Designing a minibinder against RsfS

This site on the ribosomal silencing factor RsfS asks a binder to handle two kinds of chemistry at once. Aromatic and aliphatic side chains offer a greasy surface, while nearby carboxylates, hydroxyls and backbone groups need partners if they are taken out of water.

The target sequence is: METIEKAKMLFNILNERKAVDPVLIEVTGITSIADYFIIASGSSTRQVQAITRHLEKRMREAGIKPLGIEGEQNAQWVLMDYGDVIIHIFYEDVRKFYDLEGLWVDAPRLEAKDLP

The starting binder, 70 residues long, is: SLKEYFEAEKLVNEALDKAAATDDKEELIRIIDDTIKKLEEKAKKGNKQARMMILLLRARGKVVERKFDQ

Structure prediction before any mutation:
Amino acid sequence: METIEKAKMLFNILNERKAVDPVLIEVTGITSIADYFIIASGSSTRQVQAITRHLEKRMREAGIKPLGIEGEQNAQWVLMDYGDVIIHIFYEDVRKFYDLEGLWVDAPRLEAKDLP
Amino acid sequence: SLKEYFEAEKLVNEALDKAAATDDKEELIRIIDDTIKKLEEKAKKGNKQARMMILLLRARGKVVERKFDQ
Repeated sequence: METIEKAKMLFNILNERKAVDPVLIEVTGITSIADYFIIASGSSTRQVQAITRHLEKRMREAGIKPLGIEGEQNAQWVLMDYGDVIIHIFYEDVRKFYDLEGLWVDAPRLEAKDLP
Repeated sequence: SLKEYFEAEKLVNEALDKAAATDDKEELIRIIDDTIKKLEEKAKKGNKQARMMILLLRARGKVVERKFDQ
């Protein structure tokens, strides 16, 4: 599956599960660890866990496994590593503290309407 | 800052390269643990990006460890 198609699938599933303020950032050529970061939050740790489980289930149904998932138990900051796409699901307050998005101010942002 | 990001990224990339090159599971675990310790020190000094890299290294380190499964 092409990277942008995987990123679109992940982003759409986050919107289905009503993840808070999902952002899709293209980081190709800027960092070595991925082509896309997806950042979203849940309003509670329970919601962060539910979003994580839903995303993993939907991707597994599409035949796609993550390389790894970290932080799900505490659900303050969940990292889901799909290789060339990395998903960050934060509890809202933790998202503001780390401001991961602010690091990439110059990188393109994509929205659902911008995807093929 | 981007400087702090790339400092932490370099540590992770070097650790994963070393871990991929080793044939010894105990050495692989030591490489990952030592790198996490370095990243934790950076995080204590305010490098917020080091926390991301700890999570990433744990996720990707597990993939490299699978080469010793059976």

All structures and effects here are computed predictions, not measurements, and real binding may differ.

Helix 3 of the binder lies across the target's strands, while helix 1 meets the target's T31–S32 loop and its helical residues L103 and W104. Each mutant is compared with the parent sequence, meaning the best design so far.

It seems from the prediction that M52→I, in helix 3, is strongly unfavorable to binding. Methionine reaches among target F37, W77, H88 and L100, whereas isoleucine touches only W77 and L100. Both are hydrophobic, so the trouble is probably the shorter, β-branched shape. M52 stays.

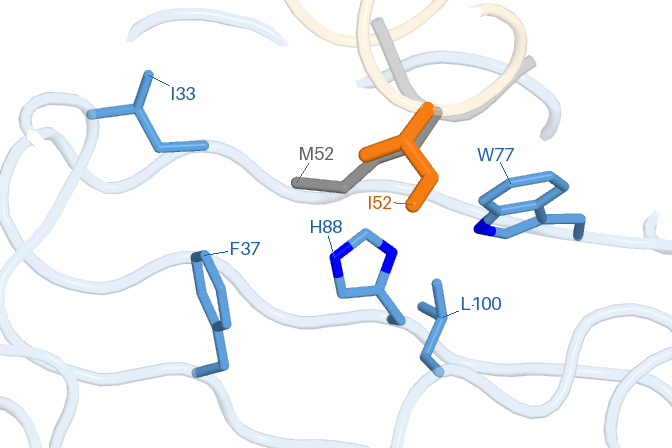
M52→I is shown with the old side chain gray, the new one orange, and target I33, F37, W77, H88 and L100 blue. Only one of the repeated predictions is pictured each time, with dashes for its possible hydrogen bonds; only those that persist from model to model count as bonds in the text.

Looking at L55→Y with R60→W, the predicted verdict is very unfavorable. In the parent's helix 3, L55 rests on target E70, W77 and L79, while R60 forms a salt bridge with target D81 and hydrogen bonds to the backbone of I33 and G83. The mutant cannot be placed reliably, so its contacts are unknown. Added bulk or the missing arginine could be responsible, and neither mutation is kept.

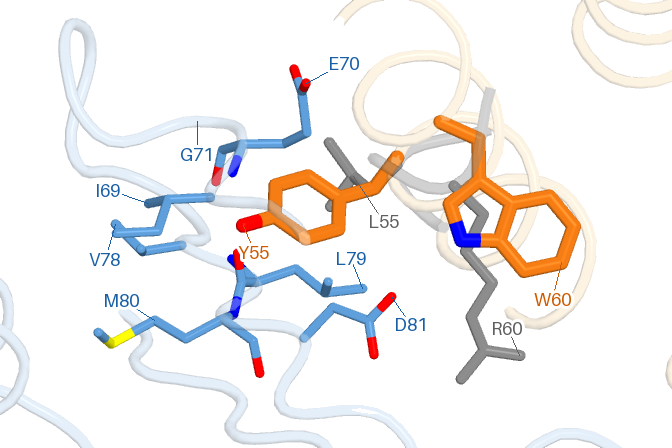
L55→Y and R60→W are laid onto the parent's pose beside target I69, E70, G71, V78, L79, M80 and D81.

As a result of R58→E and A59→V, both in helix 3, predicted affinity increases. Alanine touches only target G68, but valine also reaches L67, E70 and D81. Position 58 still lies against target E70, now with a like charge, and the binder loses the packing of L55 on target E70 and of R60 on target D81. Valine's better coverage may outweigh these costs, though the pair does not separate the effects. Both mutations enter the parent sequence.

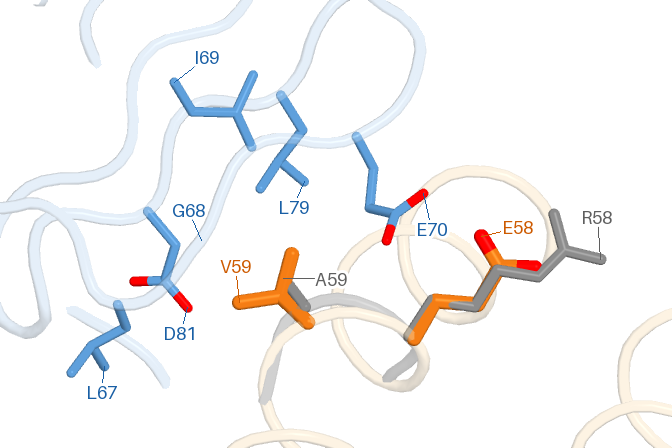
R58→E and A59→V appear with target L67, G68, I69, E70, L79 and D81.

As for Q49→P, this mutant is expected to bind more tightly. Both residues lean on target L103, so the contacts do not explain the gain. Proline often suits the first turn of a helix and may steady the beginning of helix 3. It is carried forward.

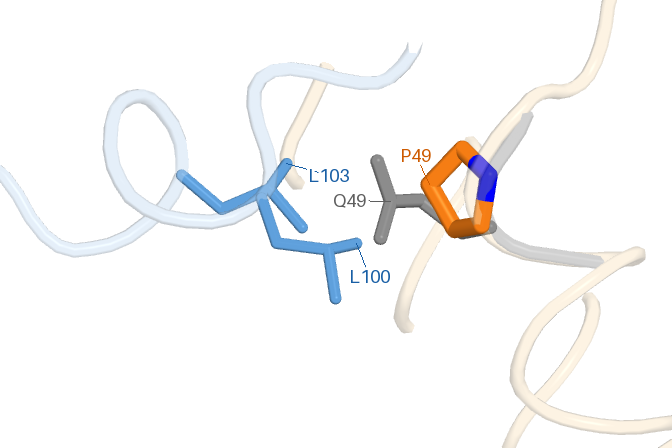
Q49→P is shown beside target L100 and L103.

Modelling K48→P with R60→K places the mutant far below the parent sequence. K48, early in helix 3, normally lies against target F97 and Y98 and hydrogen bonds to the F97 backbone, a bond proline cannot make. Lysine at 60 keeps the charge but lacks arginine's broad array of hydrogen bond donors. No trustworthy arrangement of the complex emerges, so either loss could be the cause. Both mutations are dropped.

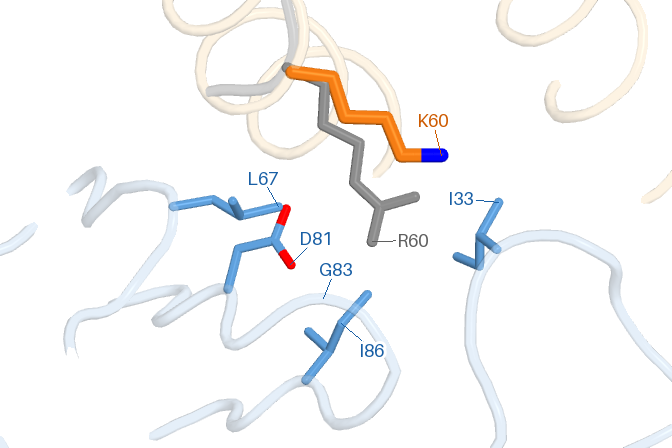
R60→K is laid onto the parent's pose with target I33, L67, D81, G83 and I86.

The computed affinity of the R51→V, E58→K mutant comes out ahead of the parent's. Valine, also in helix 3, keeps arginine's contacts with target W77 and Y98 using a compact, uncharged side chain. Lysine stays against target E70 and removes the pairing of like charges, while binder M52 recovers a contact with target F37 that had lapsed. Either mutation could account for the gain, and both are kept.

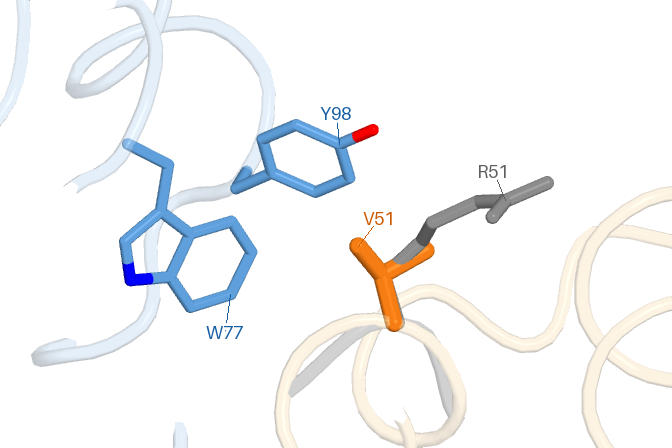
R51→V is shown with target W77 and Y98.

It seems that F6→Q with E9→D is unfavorable to predicted binding. In helix 1, F6 only grazes target I30, and glutamine finds no lasting partner. E9 hydrogen bonds to target T31 and S32, including the S32 backbone, but the shorter aspartate retains only a bond to S32. Binder L2 also leaves target W104. Reduced reach to the loop is a plausible cause, although position 6 may contribute. The parent is unchanged.

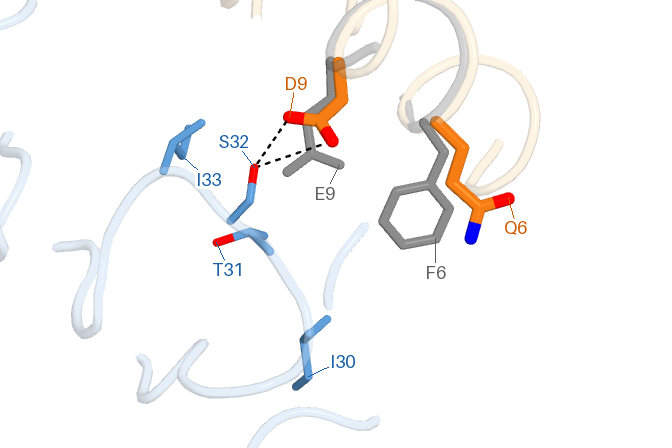
F6→Q and E9→D appear beside target I30, T31, S32 and I33.

Looking at M52→E, the predicted binding verdict is neutral. Glutamate gives up methionine's contacts with target F37 and L100 but still lies against W77 and H88, adding a hydrogen bond to H88. That bond may offset the lost packing. Set beside isoleucine, this suggests that reaching the histidine matters more than hydrophobicity alone. Methionine remains.

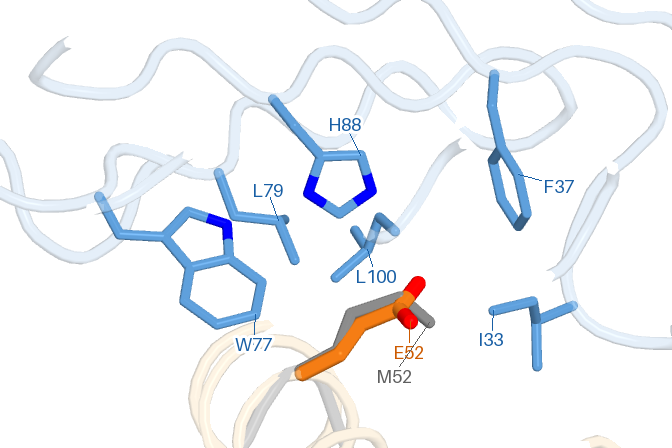
M52→E is shown among target I33, F37, W77, L79, H88 and L100.

As a result of E9→Y and M52→R, modelled affinity falls sharply, and the binder sits differently. Tyrosine bonds to the backbone of target I69 instead of the T31–S32 loop. R52 leaves methionine's aromatic pocket for target D81 and the backbone of I33 and G83, the partners of binder R60 in the parent. That site may attract the new arginine while the loss of E9 frees helix 1. Neither mutation is retained.

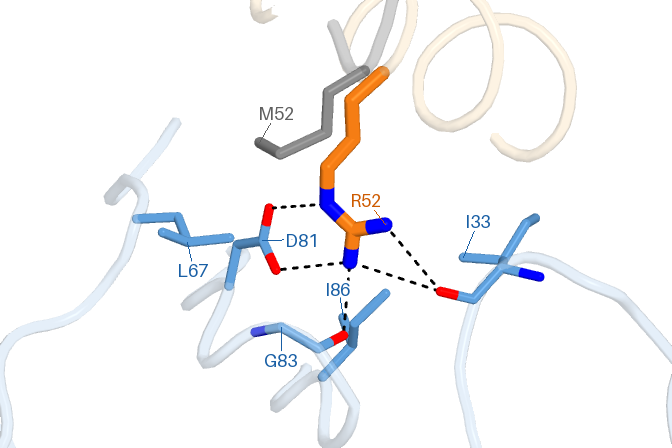
M52→R is shown with the parent laid onto the new pose, beside target I33, L67, D81, G83 and I86.

With R60→H, the binder is expected to hold the target much more loosely. Histidine hydrogen bonds to target D81, but the salt bridge and the backbone bonds to I33 and G83 disappear, and binder V63 leaves target L67. This single mutation isolates the importance of R60, probably because a shorter, mostly neutral ring cannot span the same acceptors. Arginine stays.

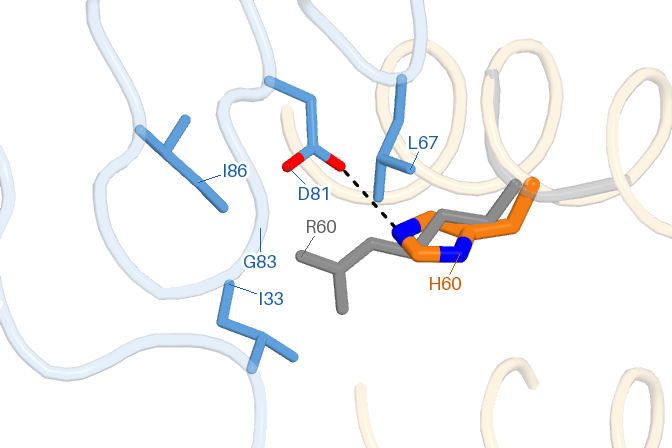
R60→H appears with target I33, L67, D81, G83 and I86.

Modelling L55→I with V59→H places the mutant below the parent sequence. Isoleucine keeps leucine's partners, and histidine keeps valine's while adding hydrogen bonds to target E70 and D81. However, binder K58 and K62 both lose target E70, and binder M52 loses target F37. The larger ring may displace the lysines, so that its new bonds cost more than they return. The pair is discarded.

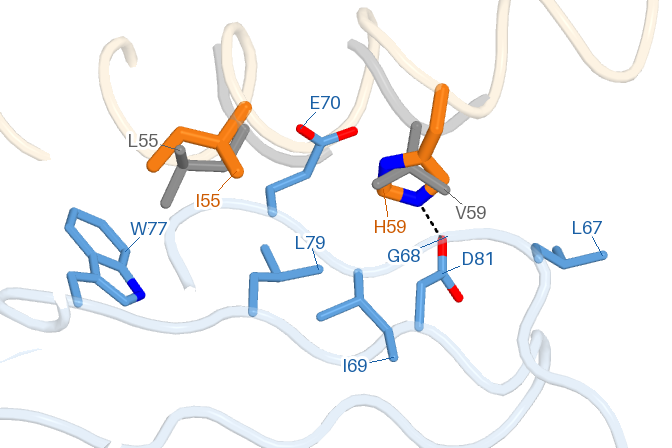
L55→I and V59→H are shown with target L67, G68, I69, E70, W77, L79 and D81.

The predicted affinity of L55→I alone comes out about even with the parent's. Either isomer covers target E70, W77 and L79. Binder M52 again loses target F37, while binder R66 gains a bond to the backbone of target L67. This points to histidine as the likely liability in the preceding pair. The parent keeps leucine.

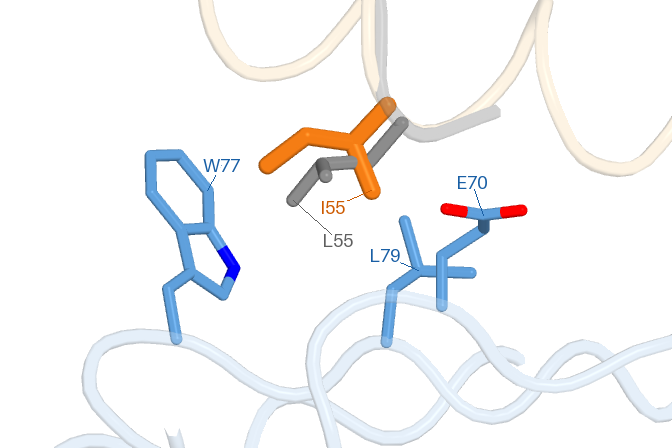
L55→I is shown against target E70, W77 and L79.

It seems that the binder mutations K25→E and I32→V are inconsequential for predicted binding. Both lie in helix 2, and neither position has a persistent contact with the target before or after, which fits the lack of effect. They are not carried forward.

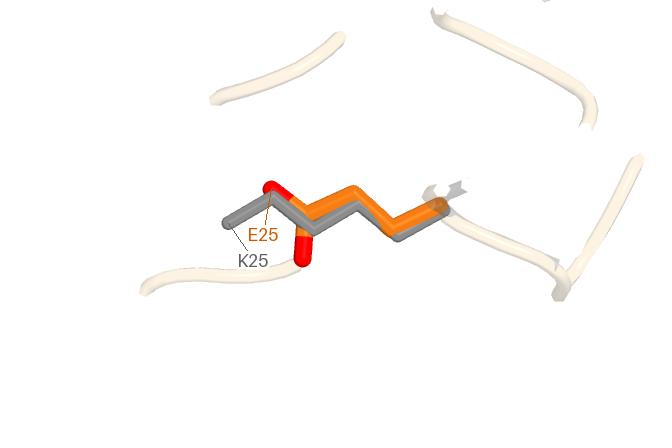
K25→E is shown with no target residue near enough to draw.

Looking at N13→V with K62→N, the computed verdict is neutral. In helix 1, valine only brushes target S32, where asparagine made a hydrogen bond. In helix 3, position 62 loses its salt bridge to target E70, and binder M53 slips off target I33. These contacts appear dispensable here, perhaps because water readily replaces the polar ones, so loss of the K62 bridge alone is unlikely to explain the V59→H result. The parent stands.

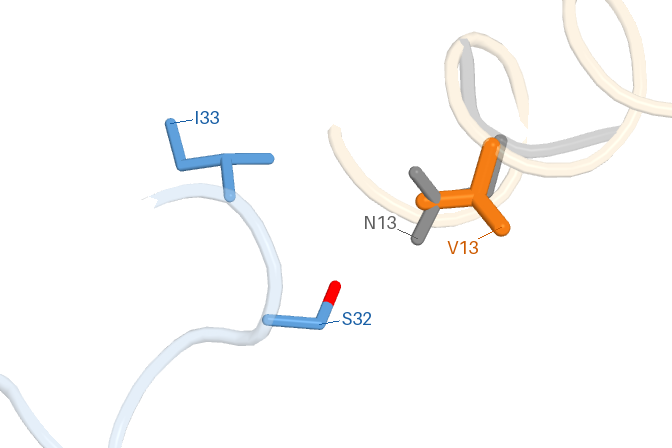
N13→V appears beside target S32 and I33.

As a result of R60→P, predicted affinity drops steeply. Arginine's bonds to target I33, D81 and G83 vanish, and proline only skims L67, G68 and E70. Binder K62 and V63 lose their partners too, and new contacts, including a backbone bond from binder G61 to target L67, do not compensate. Besides removing the arginine, proline this far into helix 3 probably distorts it. R60 is retained.

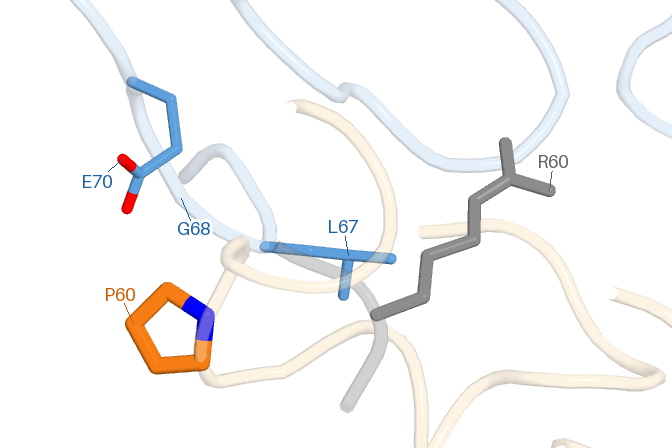
R60→P is shown with the parent laid onto the new pose, near target L67, G68 and E70.

As for M52→V with L55→R, this mutant is expected to bind more loosely. Valine, like isoleucine at 52, touches target W77 and L100 but misses F37 and H88. Arginine gives up leucine's contact with target L79, bonds to the W77 backbone and forms a salt bridge with E70, which binder K62 loses. Valine's short reach is a plausible cause, though the effects are not separated. Neither mutation is kept.

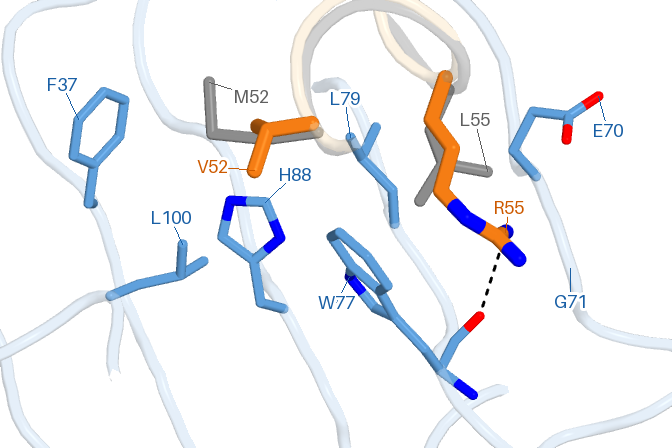
M52→V and L55→R appear with target F37, E70, G71, W77, L79, H88 and L100.

The best design carries Q49→P, R51→V, R58→K (by way of glutamate) and A59→V. It is predicted to bind far better than the starting binder, with a confidently modelled interface.

Its sequence is: SLKEYFEAEKLVNEALDKAAATDDKEELIRIIDDTIKKLEEKAKKGNKPAVMMILLLKVRGKVVERKFDQ

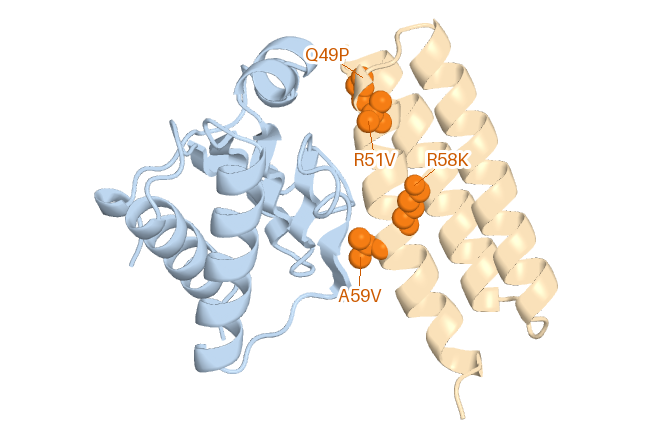
The final complex is shown with the target pale blue, the binder pale orange, and side chains that differ from the start as orange spheres.

The predictions favor, above all, arginine at binder position 60, joining target D81 to the backbone of I33 and G83. Position 52 suits an unbranched side chain that reaches target H88, either methionine or glutamate. Around these, the favored binder has proline at 49, compact valines at 51 and 59, leucine or isoleucine at 55, and lysine at 58 beside target E70, although the choices at 51, 58 and 59 rest on paired mutations. Glutamate at 9 also appears preferable for reaching the target's T31–S32 loop, again on paired evidence, while binder N13 and K62 look replaceable. The changes to avoid are any replacement of R60, β-branching at 52 and, probably, a bulky ring at 59.